# Substitutions in a minibinder against an Amnibacterium MarR regulator

One target phenylalanine makes a good landmark for this site, because both of the binder's contact helices reach it. It belongs to a DNA-binding MarR family transcriptional regulator from Amnibacterium, and the binder is a 90-residue helical miniprotein.

Target sequence: MSEVMGLDPADWAMWREMTTMRSSVDRALEQRLQRDAGISGADFDILHSLSVAEGNRLRAGALAESLGWEKSRISHQVRRMADRGLVERADCPTDLRGTWVVLTAAGADAFATASCGYVETLQGVLFSKLDEDDRASLRRVARTVVDGLLATDAQPSPTR

Starting binder: SLFKLVDSMNKEEKEDFLYYLMGYFPKRVPDFVMELLFGPDWKSEKNKKKVKKGLKEFKGKKNIFELLEKMSMVERMKLVMYTRYKIAQS

This is the structural model for those sequences.
């Protein structure tokens, strides 16, 4: 029956295992971030980008581009984070370049607190279970698939 | 505390201290923690030069090293973020 859909049962099962693994790891990370610092994964990603940026700030557009998010998603997330004191929005009436997103002391503290638990969780739920061969294989597979997708996007076939 | 010491530093001293911390951490954390704290280019030649300067400015200050060794890893990471934040406020 899977032959009708173009995937054999083993490949479909492997896909399901991969998606289950990804969602299970993401859930564990989300729970740890919430427990340690009261933040989401989305909060963590924004705080990280700001923490390593010069001046602990980024233009909202640059932040959206860095994370691969649409501008509306950045706007909504930043507003929620600002309401919680993790970031500030700064406008200059004479500056036509738009809104700055600026890390606060509370945001920096939350990121630092969350980072240790994030790393511990990722190591504990995923990487402690893998030997060197597993890690090498996963790295190779991920690179192969991603590189193939990037090459396809860069040179779409103009014929057929 | 080292947080209060950072408050007493001028901007150049805070920058030197941040790079001292960038030199302190690699023997004590995996590389992905360094990327998390300092960004993906933390090993760059530009940063290596700044780390050398920071190490020279702070290496002989035994009180700072001893205080760092007594802190938890979470506290050390908070100190990095605090120092970056205070530099940004300067």
């Amino acid at each position: 029956m899977s032959e009708v859909m173009g995937l054999d049962p083993a490949d479909w099962a492997m896909w399901r295992e991969m998606t289950t693994m990804r969602s299970s790891v993401d859930r564990a990370l989300e729970q740890r971030l919430q427990r340690d610092a009261g933040i989401s994964g989305a909060d963590f990603d924004i705080l990280h980008s700001l923490s390593v940026a010069e001046g602990n700030r980024l233009r909202a557009g640059a932040l959206a581009e860095s994370l691969g998010w649409e501008k509306s998603r950045i706007s909504h997330q930043v507003r929620r984070m600002a309401d919680r004191g993790l970031v500030e929005r700064a406008d200059c009436p004479t500056d036509l370049r738009g809104t700055w997103v600026v890390l606060t002391a509370a945001g920096a503290d939350a990121f630092a607190t969350a980072s240790c638990g994030y790393v511990e969780t990722l190591q504990g739920v995923l990487f402690s279970k893998l030997d060197e061969d597993d890690r090498a294989s996963l790295r190779r597979v991920a690179r192969t698939v991603v590189d193939g997708l990037l090459a396809t996007d860069a040179q779409p076939s103009p014929t057929r | 505390s080292l947080f209060k010491l950072v408050d007493s530093m001028n901007k150049e001293e805070k920058e030197d201290f941040l790079y001292y911390l960038m030199g302190y951490f690699p023997k004590r954390v995996p590389d992905f923690v360094m990327e998390l704290l300092f960004g993906p280019d933390w090993k760059s030649e530009k940063n290596k030069k700044k780390v050398k300067k920071g190490l020279k400015e702070f290496k002989g200050k035994k009180n700072i090293f001893e205080l760092l060794e007594k802190m938890s890893m979470v506290e050390r990471m908070k100190l990095v973020m605090y120092t970056r934040y205070k530099i940004a406020q300067s």

That phenylalanine is target F111. Binder helix 3 approaches it through L36, which also meets target F44, H48 and S115. Binder helix 6 approaches through M81 and stretches from target C116 to the loop at target G55 and N56.

Nothing here is measured: all structures and effects on binding are computed predictions. Each mutant is built on and compared with the template, meaning the best design so far. Substitutions are always in the binder, and target residues are labelled as such.

## L37->I + R84->D

This mutant is level with the template in silico, so neither substitution is kept. L37 only grazes target V52, and isoleucine adds equally faint contacts with target F111 and S115. R84 hydrogen bonds to the backbone of target S51 and V52, whereas aspartate bonds to target N56. Tolerance of a charge reversal suggests that position 84 does not need a positive charge.

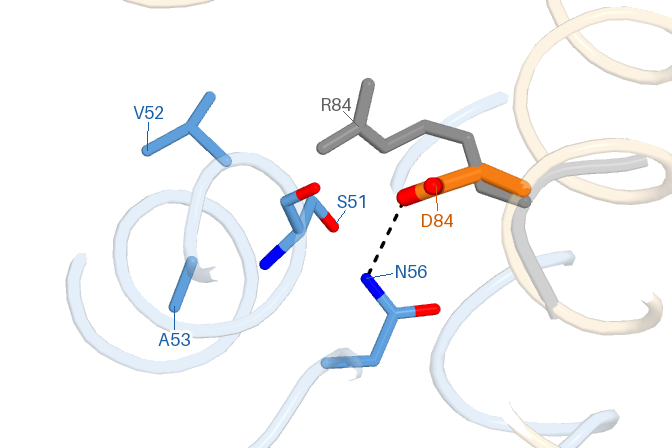
R84->D, with the old side chain in gray, the new one in orange, and target S51, V52, A53 and N56 in blue. In every panel, a dashed line is a polar contact in that particular model; a bond that most other predictions lack is treated as absent in the text.

## F32->V + L37->A + M77->V

The computed result is again a tie, and the template stays. V32 still lies against target V119, while A37 has no lasting contact. Valine at 77 trades methionine's contacts with target S115 and C116 for target A112. Binder L36 also loses target S115, but M73 picks up target C116, which may offset the trimming.

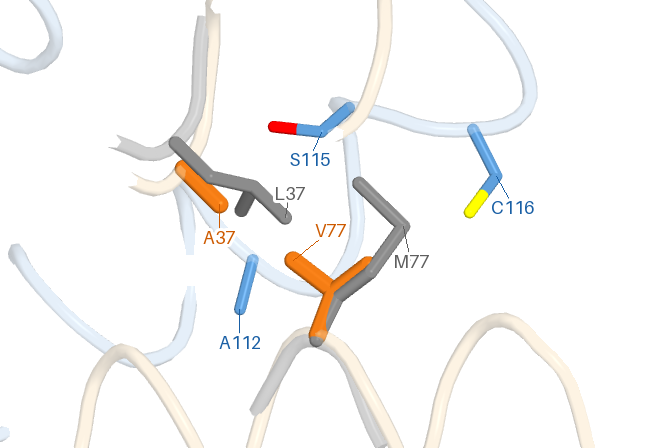
M77->V + L37->A, shown with target A112, S115 and C116.

## M77->N + R84->K

This pair outperforms the template by a wide margin in silico, and both substitutions carry forward. Where methionine rests against target S115 and C116, asparagine meets target A112 and hydrogen bonds to target S115. K84 keeps the backbone bond to target S51 but drops the one to target V52. Elsewhere, M73 gains target C116, M81 gains target S51, and A88 loses target N56.

An amide is a natural partner for a serine hydroxyl, so the new bond is a plausible contributor. With both positions changing together, though, neither can take the credit.

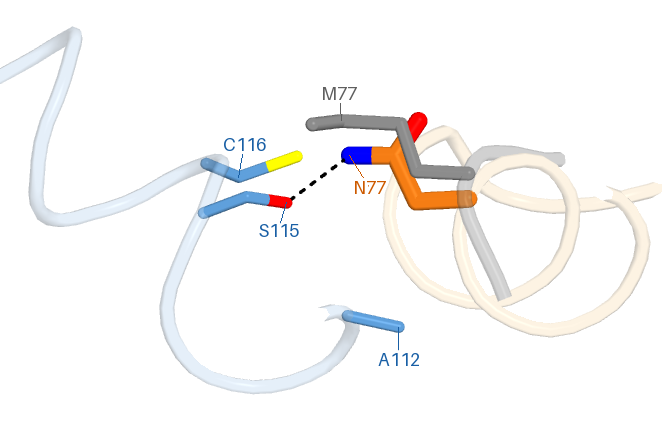
M77->N beside target A112, S115 and C116.

## K78->L + A88->N

In silico, the mutant underperforms severely and is set aside. The template's K78 forms a salt bridge with target D109 and lies along target A112 and T113, while A88 sits against target G55. The mutant cannot be placed reliably, so its contacts are unknown. Leucine cannot supply the salt bridge, and asparagine may crowd the loop; either could be responsible.

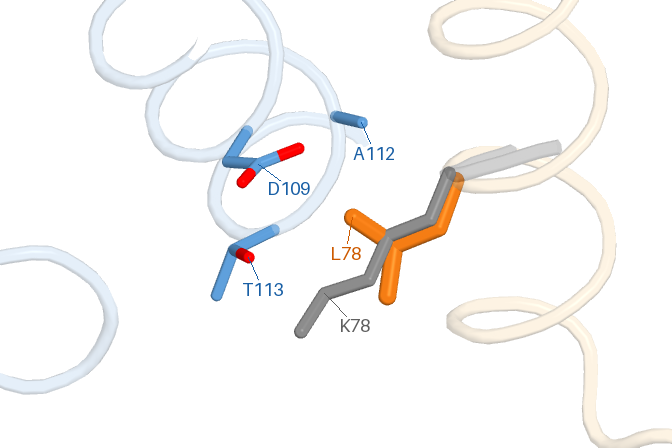
K78->L with target D109, A112 and T113.

## L37->V + N77->K

Here the design greatly underperforms the template in silico and is dropped. No trustworthy bound arrangement emerges. L37 makes only glancing contacts in the template, whereas N77 has its hydrogen bond to target S115. Since isoleucine and alanine are tolerated at 37, suspicion leans toward lysine, which would bring a long, charged side chain to an uncharged patch.

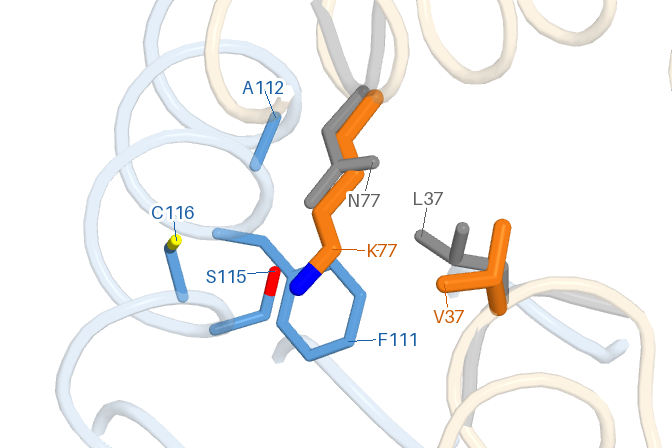
N77->K + L37->V, shown with target F111, A112, S115 and C116.

## F32->Y + L36->T

The template stays, as this mutant heavily underperforms it in silico. Position 32 leaves target V119 to contact and hydrogen bond with target Q123. T36 retains the backbone bond to target H48 and the contact with target F111, but loses leucine's packing against target F44 and H48. A short, polar side chain probably covers this aromatic cluster poorly, although the shift at 32 may also cost something.

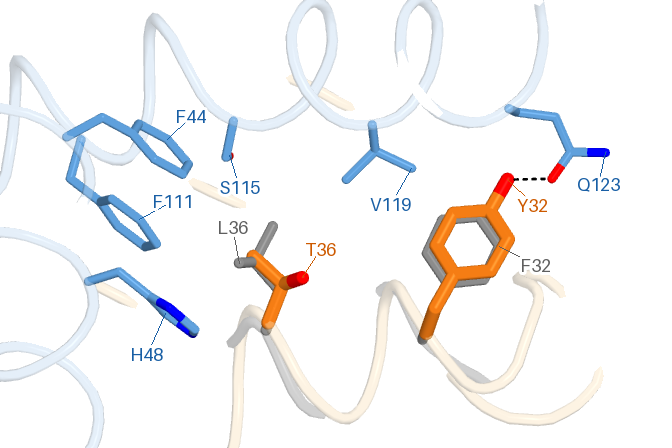
L36->T + F32->Y among target F44, H48, F111, S115, V119 and Q123.

## M73->Y + K78->E

This combination underperforms by a long way in silico and is not kept. In the template, M73 contacts target C116 and K78 pairs with target D109; the mutant's placement is too uncertain to read. Glutamate would put a negative charge near that aspartate, so repulsion is a reasonable inference. The bulk of Y73 could contribute too.

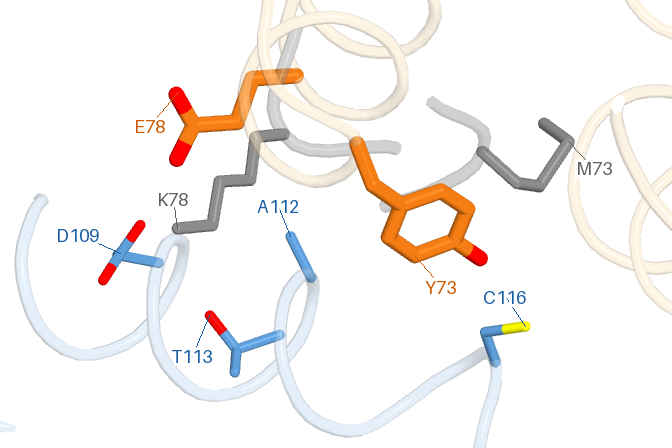
K78->E + M73->Y with target D109, A112, T113 and C116.

## L37->V + A88->L

The mutant sharply underperforms in silico, leaving the template in place. There is no dependable complex to compare with L37's light contacts or A88's fit against target G55. Alanine can approach a glycine backbone closely, and leucine may lack the room. However, L37->V also appears in the unsuccessful N77->K mutant, so valine remains a suspect.

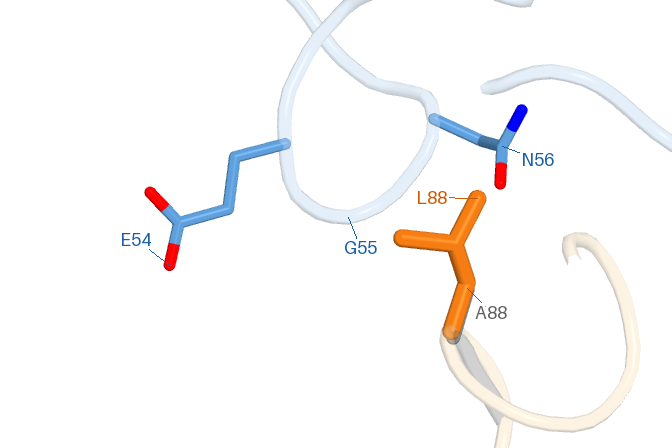
A88->L, laid onto the earlier design's pose, near target E54, G55 and N56.

## N77->F + M81->V

This mutant outperforms the template in silico and replaces it. F77 gives up the hydrogen bond to target S115 and the contact with target A112, and instead lies against target S115 and C116. V81 keeps methionine's contacts with target A108, F111 and A112, losing only target S51. Further along, Y85 gains a hydrogen bond to the backbone of target A105, and A88 regains target N56.

Compact valine may let the helix settle against the two alanines while the ring makes up for the lost polar contact, but the two effects are not separated.

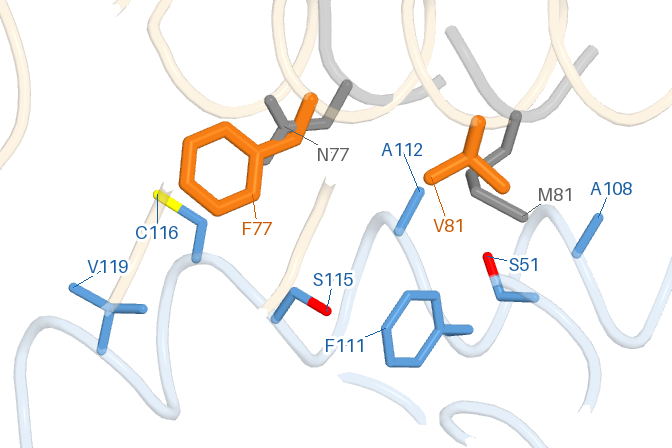
M81->V + N77->F facing target A108, F111, A112, S115 and C116.

## E35->Q + K78->F + A88->V

Against the new template, this triple underperforms badly in silico and is discarded. Its position on the target is unresolved. E35 only brushes target H48 and V52, so it has little direct contact to lose. K78 has its salt bridge and a hydrogen bond to target T113, neither of which a phenyl ring can make. Valine at 88 may also be too wide beside target G55 and N56.

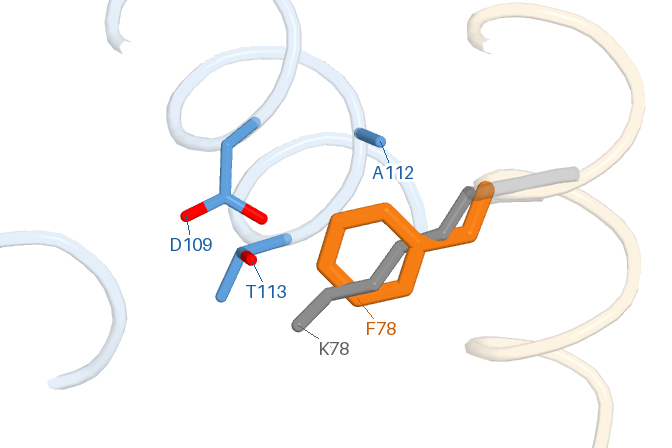
K78->F beside target D109, A112 and T113.

## F77->L + V81->Y

Neither substitution is kept, because the pair strongly underperforms in silico. L77 holds target C116 but loses target S115. Y81 still meets target F111 and A112, exchanging target A108 for S51, and K78 no longer lies against target T113. A large, rigid ring at 81 could disturb the seating of the helix, though the reduced contact at 77 may matter as well.

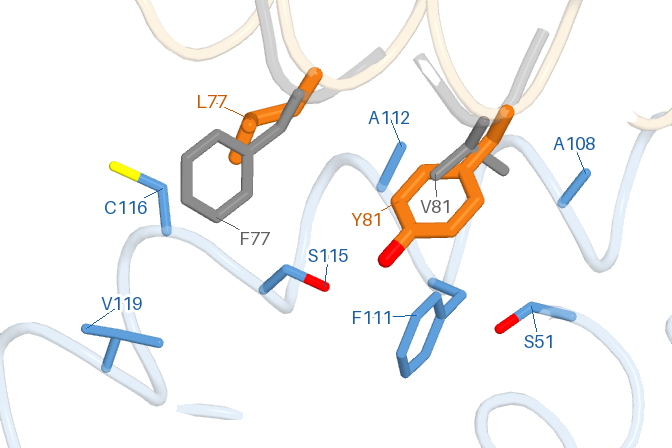
V81->Y + F77->L with target S51, A108, F111, A112, S115 and C116.

## K78->V + V81->S + A88->M

In silico this design drastically underperforms, and the template is unchanged. No credible docking is available, so only the old contacts can guide us. Valine removes the charge facing target D109, serine offers less nonpolar surface to target A108, F111 and A112, and methionine adds length at the loop. Any of these could hurt.

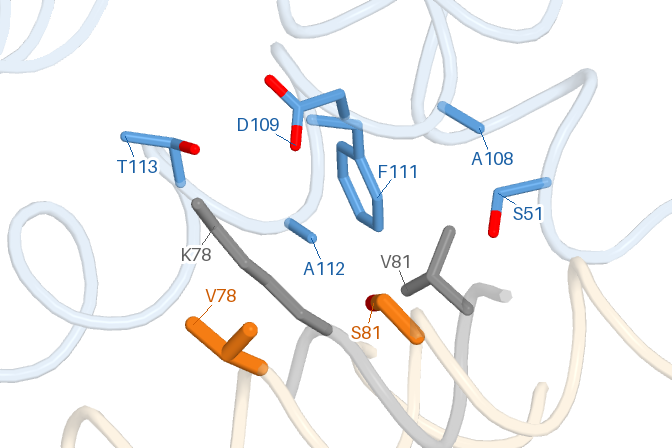
V81->S + K78->V, shown with target A108, D109, F111, A112 and T113.

## V81->M + K84->N

The mutant roughly matches the template in silico, so V81 and K84 remain. Asparagine preserves lysine's bond to the backbone of target S51. M81 contacts target F111 and A112 but misses target A108. K78 also loses its packing against target T113, and Y85 its bond to target A105. These losses carry no evident penalty, which cautions against crediting the earlier gain to V81 or the Y85 bond alone.

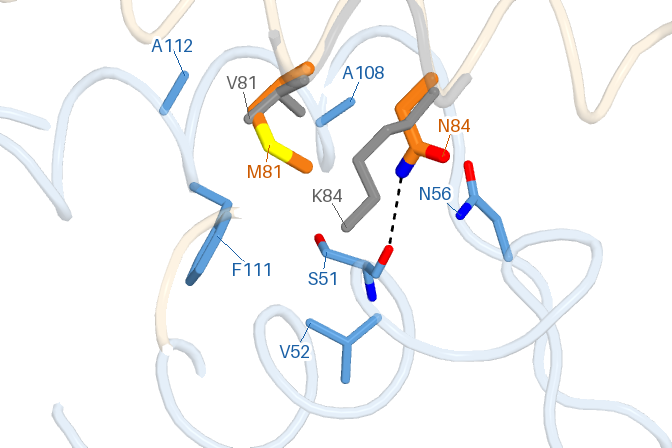
V81->M + K84->N near target S51, V52, N56, A108, F111 and A112.

## V33->T + M73->Q + F77->N

Together these outperform the template in silico, and all three are carried forward. T33 only skims target V119, where valine makes a firmer contact. Q73 keeps methionine's contact with target C116, and N77 swaps the ring's packing for a hydrogen bond to target S115. Binder F32 also gains target Y118.

Position 77 has now gone from asparagine to phenylalanine and back, each time within an improved mutant. Its preference may depend on its neighbours, or the accompanying substitutions may supply the gains.

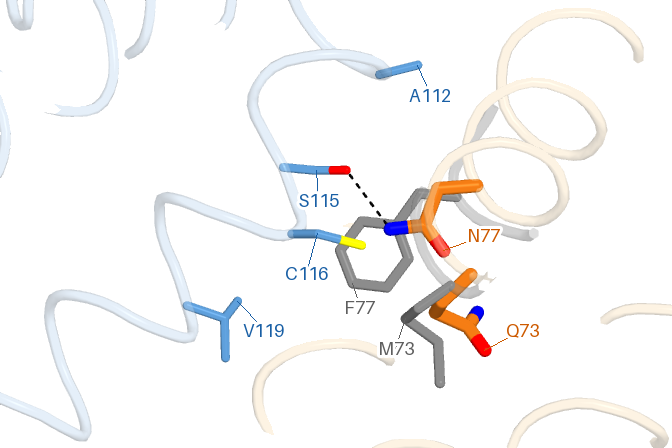
F77->N + M73->Q with target A112, S115, C116 and V119.

## G39->M + N77->Y + V81->L

This mutant underperforms the template by a large margin in silico and is not adopted. G39, in a binder loop, lightly touches target V52, while methionine finds no stable partner. Y77 replaces the hydrogen bond with packing against target S115 and C116, and L81 loses target A108.

The effects spread: L37 gains target S115 and P40 gains target V52, but F32 loses target Y118 and L36 loses target F44 and F111. Those lost aromatic contacts may explain the result, though which substitution triggers them is unclear.

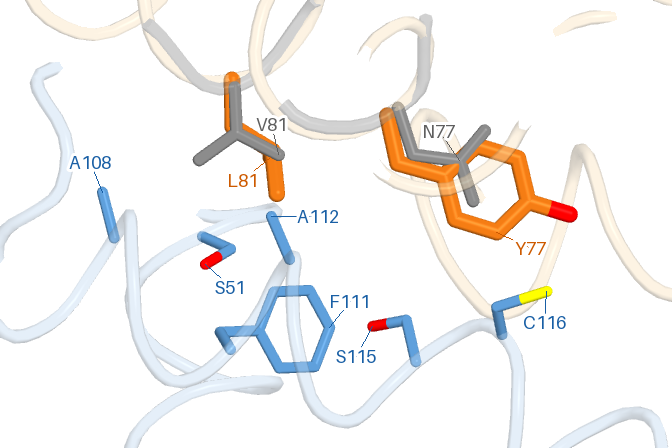
V81->L + N77->Y beside target S51, A108, F111, A112, S115 and C116.

## V33->T + M73->Q + M77->N + M81->V + R84->K

The best design overall is the template produced by V33->T + M73->Q + F77->N. It differs from the start by the five substitutions in this heading, far outperforms it in silico, and has a confidently predicted interface.

Final binder: SLFKLVDSMNKEEKEDFLYYLMGYFPKRVPDFTMELLFGPDWKSEKNKKKVKKGLKEFKGKKNIFELLEKMSQVERNKLVVYTKYKIAQS

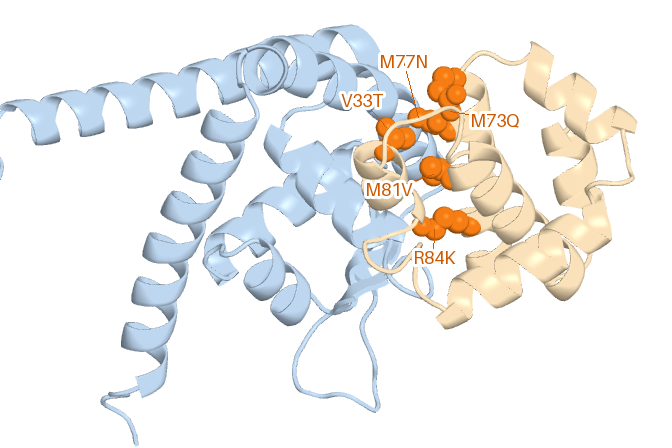
The final complex, with the target in pale blue, the binder in pale orange, and side chains that differ from the start as orange spheres.

## What this target wants from a binder

Every mutant combines substitutions, so these preferences are inferences. On binder helix 3, the predictions favor hydrophobic coverage: L36 against target F44, H48, F111 and S115, and F32 against target Y118, V119 and L122. Valine is tolerated at 32, but the more polar Y32 and T36 pairing is disfavored.

On helix 6, they favor lysine at 78, opposite target D109, and alanine at 88, against target G55 and N56. Every mutant that changes either fares much worse in silico. Position 81 suits valine or methionine against target F111 and A112, whereas mutants with serine, tyrosine or leucine do poorly. Y85 covers target T104 and A105 but is never varied, and position 84 accepts several hydrogen-bonding side chains.

Near target S115 and C116, the predictions favor N77 in the company of Q73 and T33, with F77 a workable alternative in another background. Combinations carrying lysine, leucine or tyrosine at 77, or valine at 37, are predicted to be poor choices, as are those that draw L36 away from the target's aromatic cluster.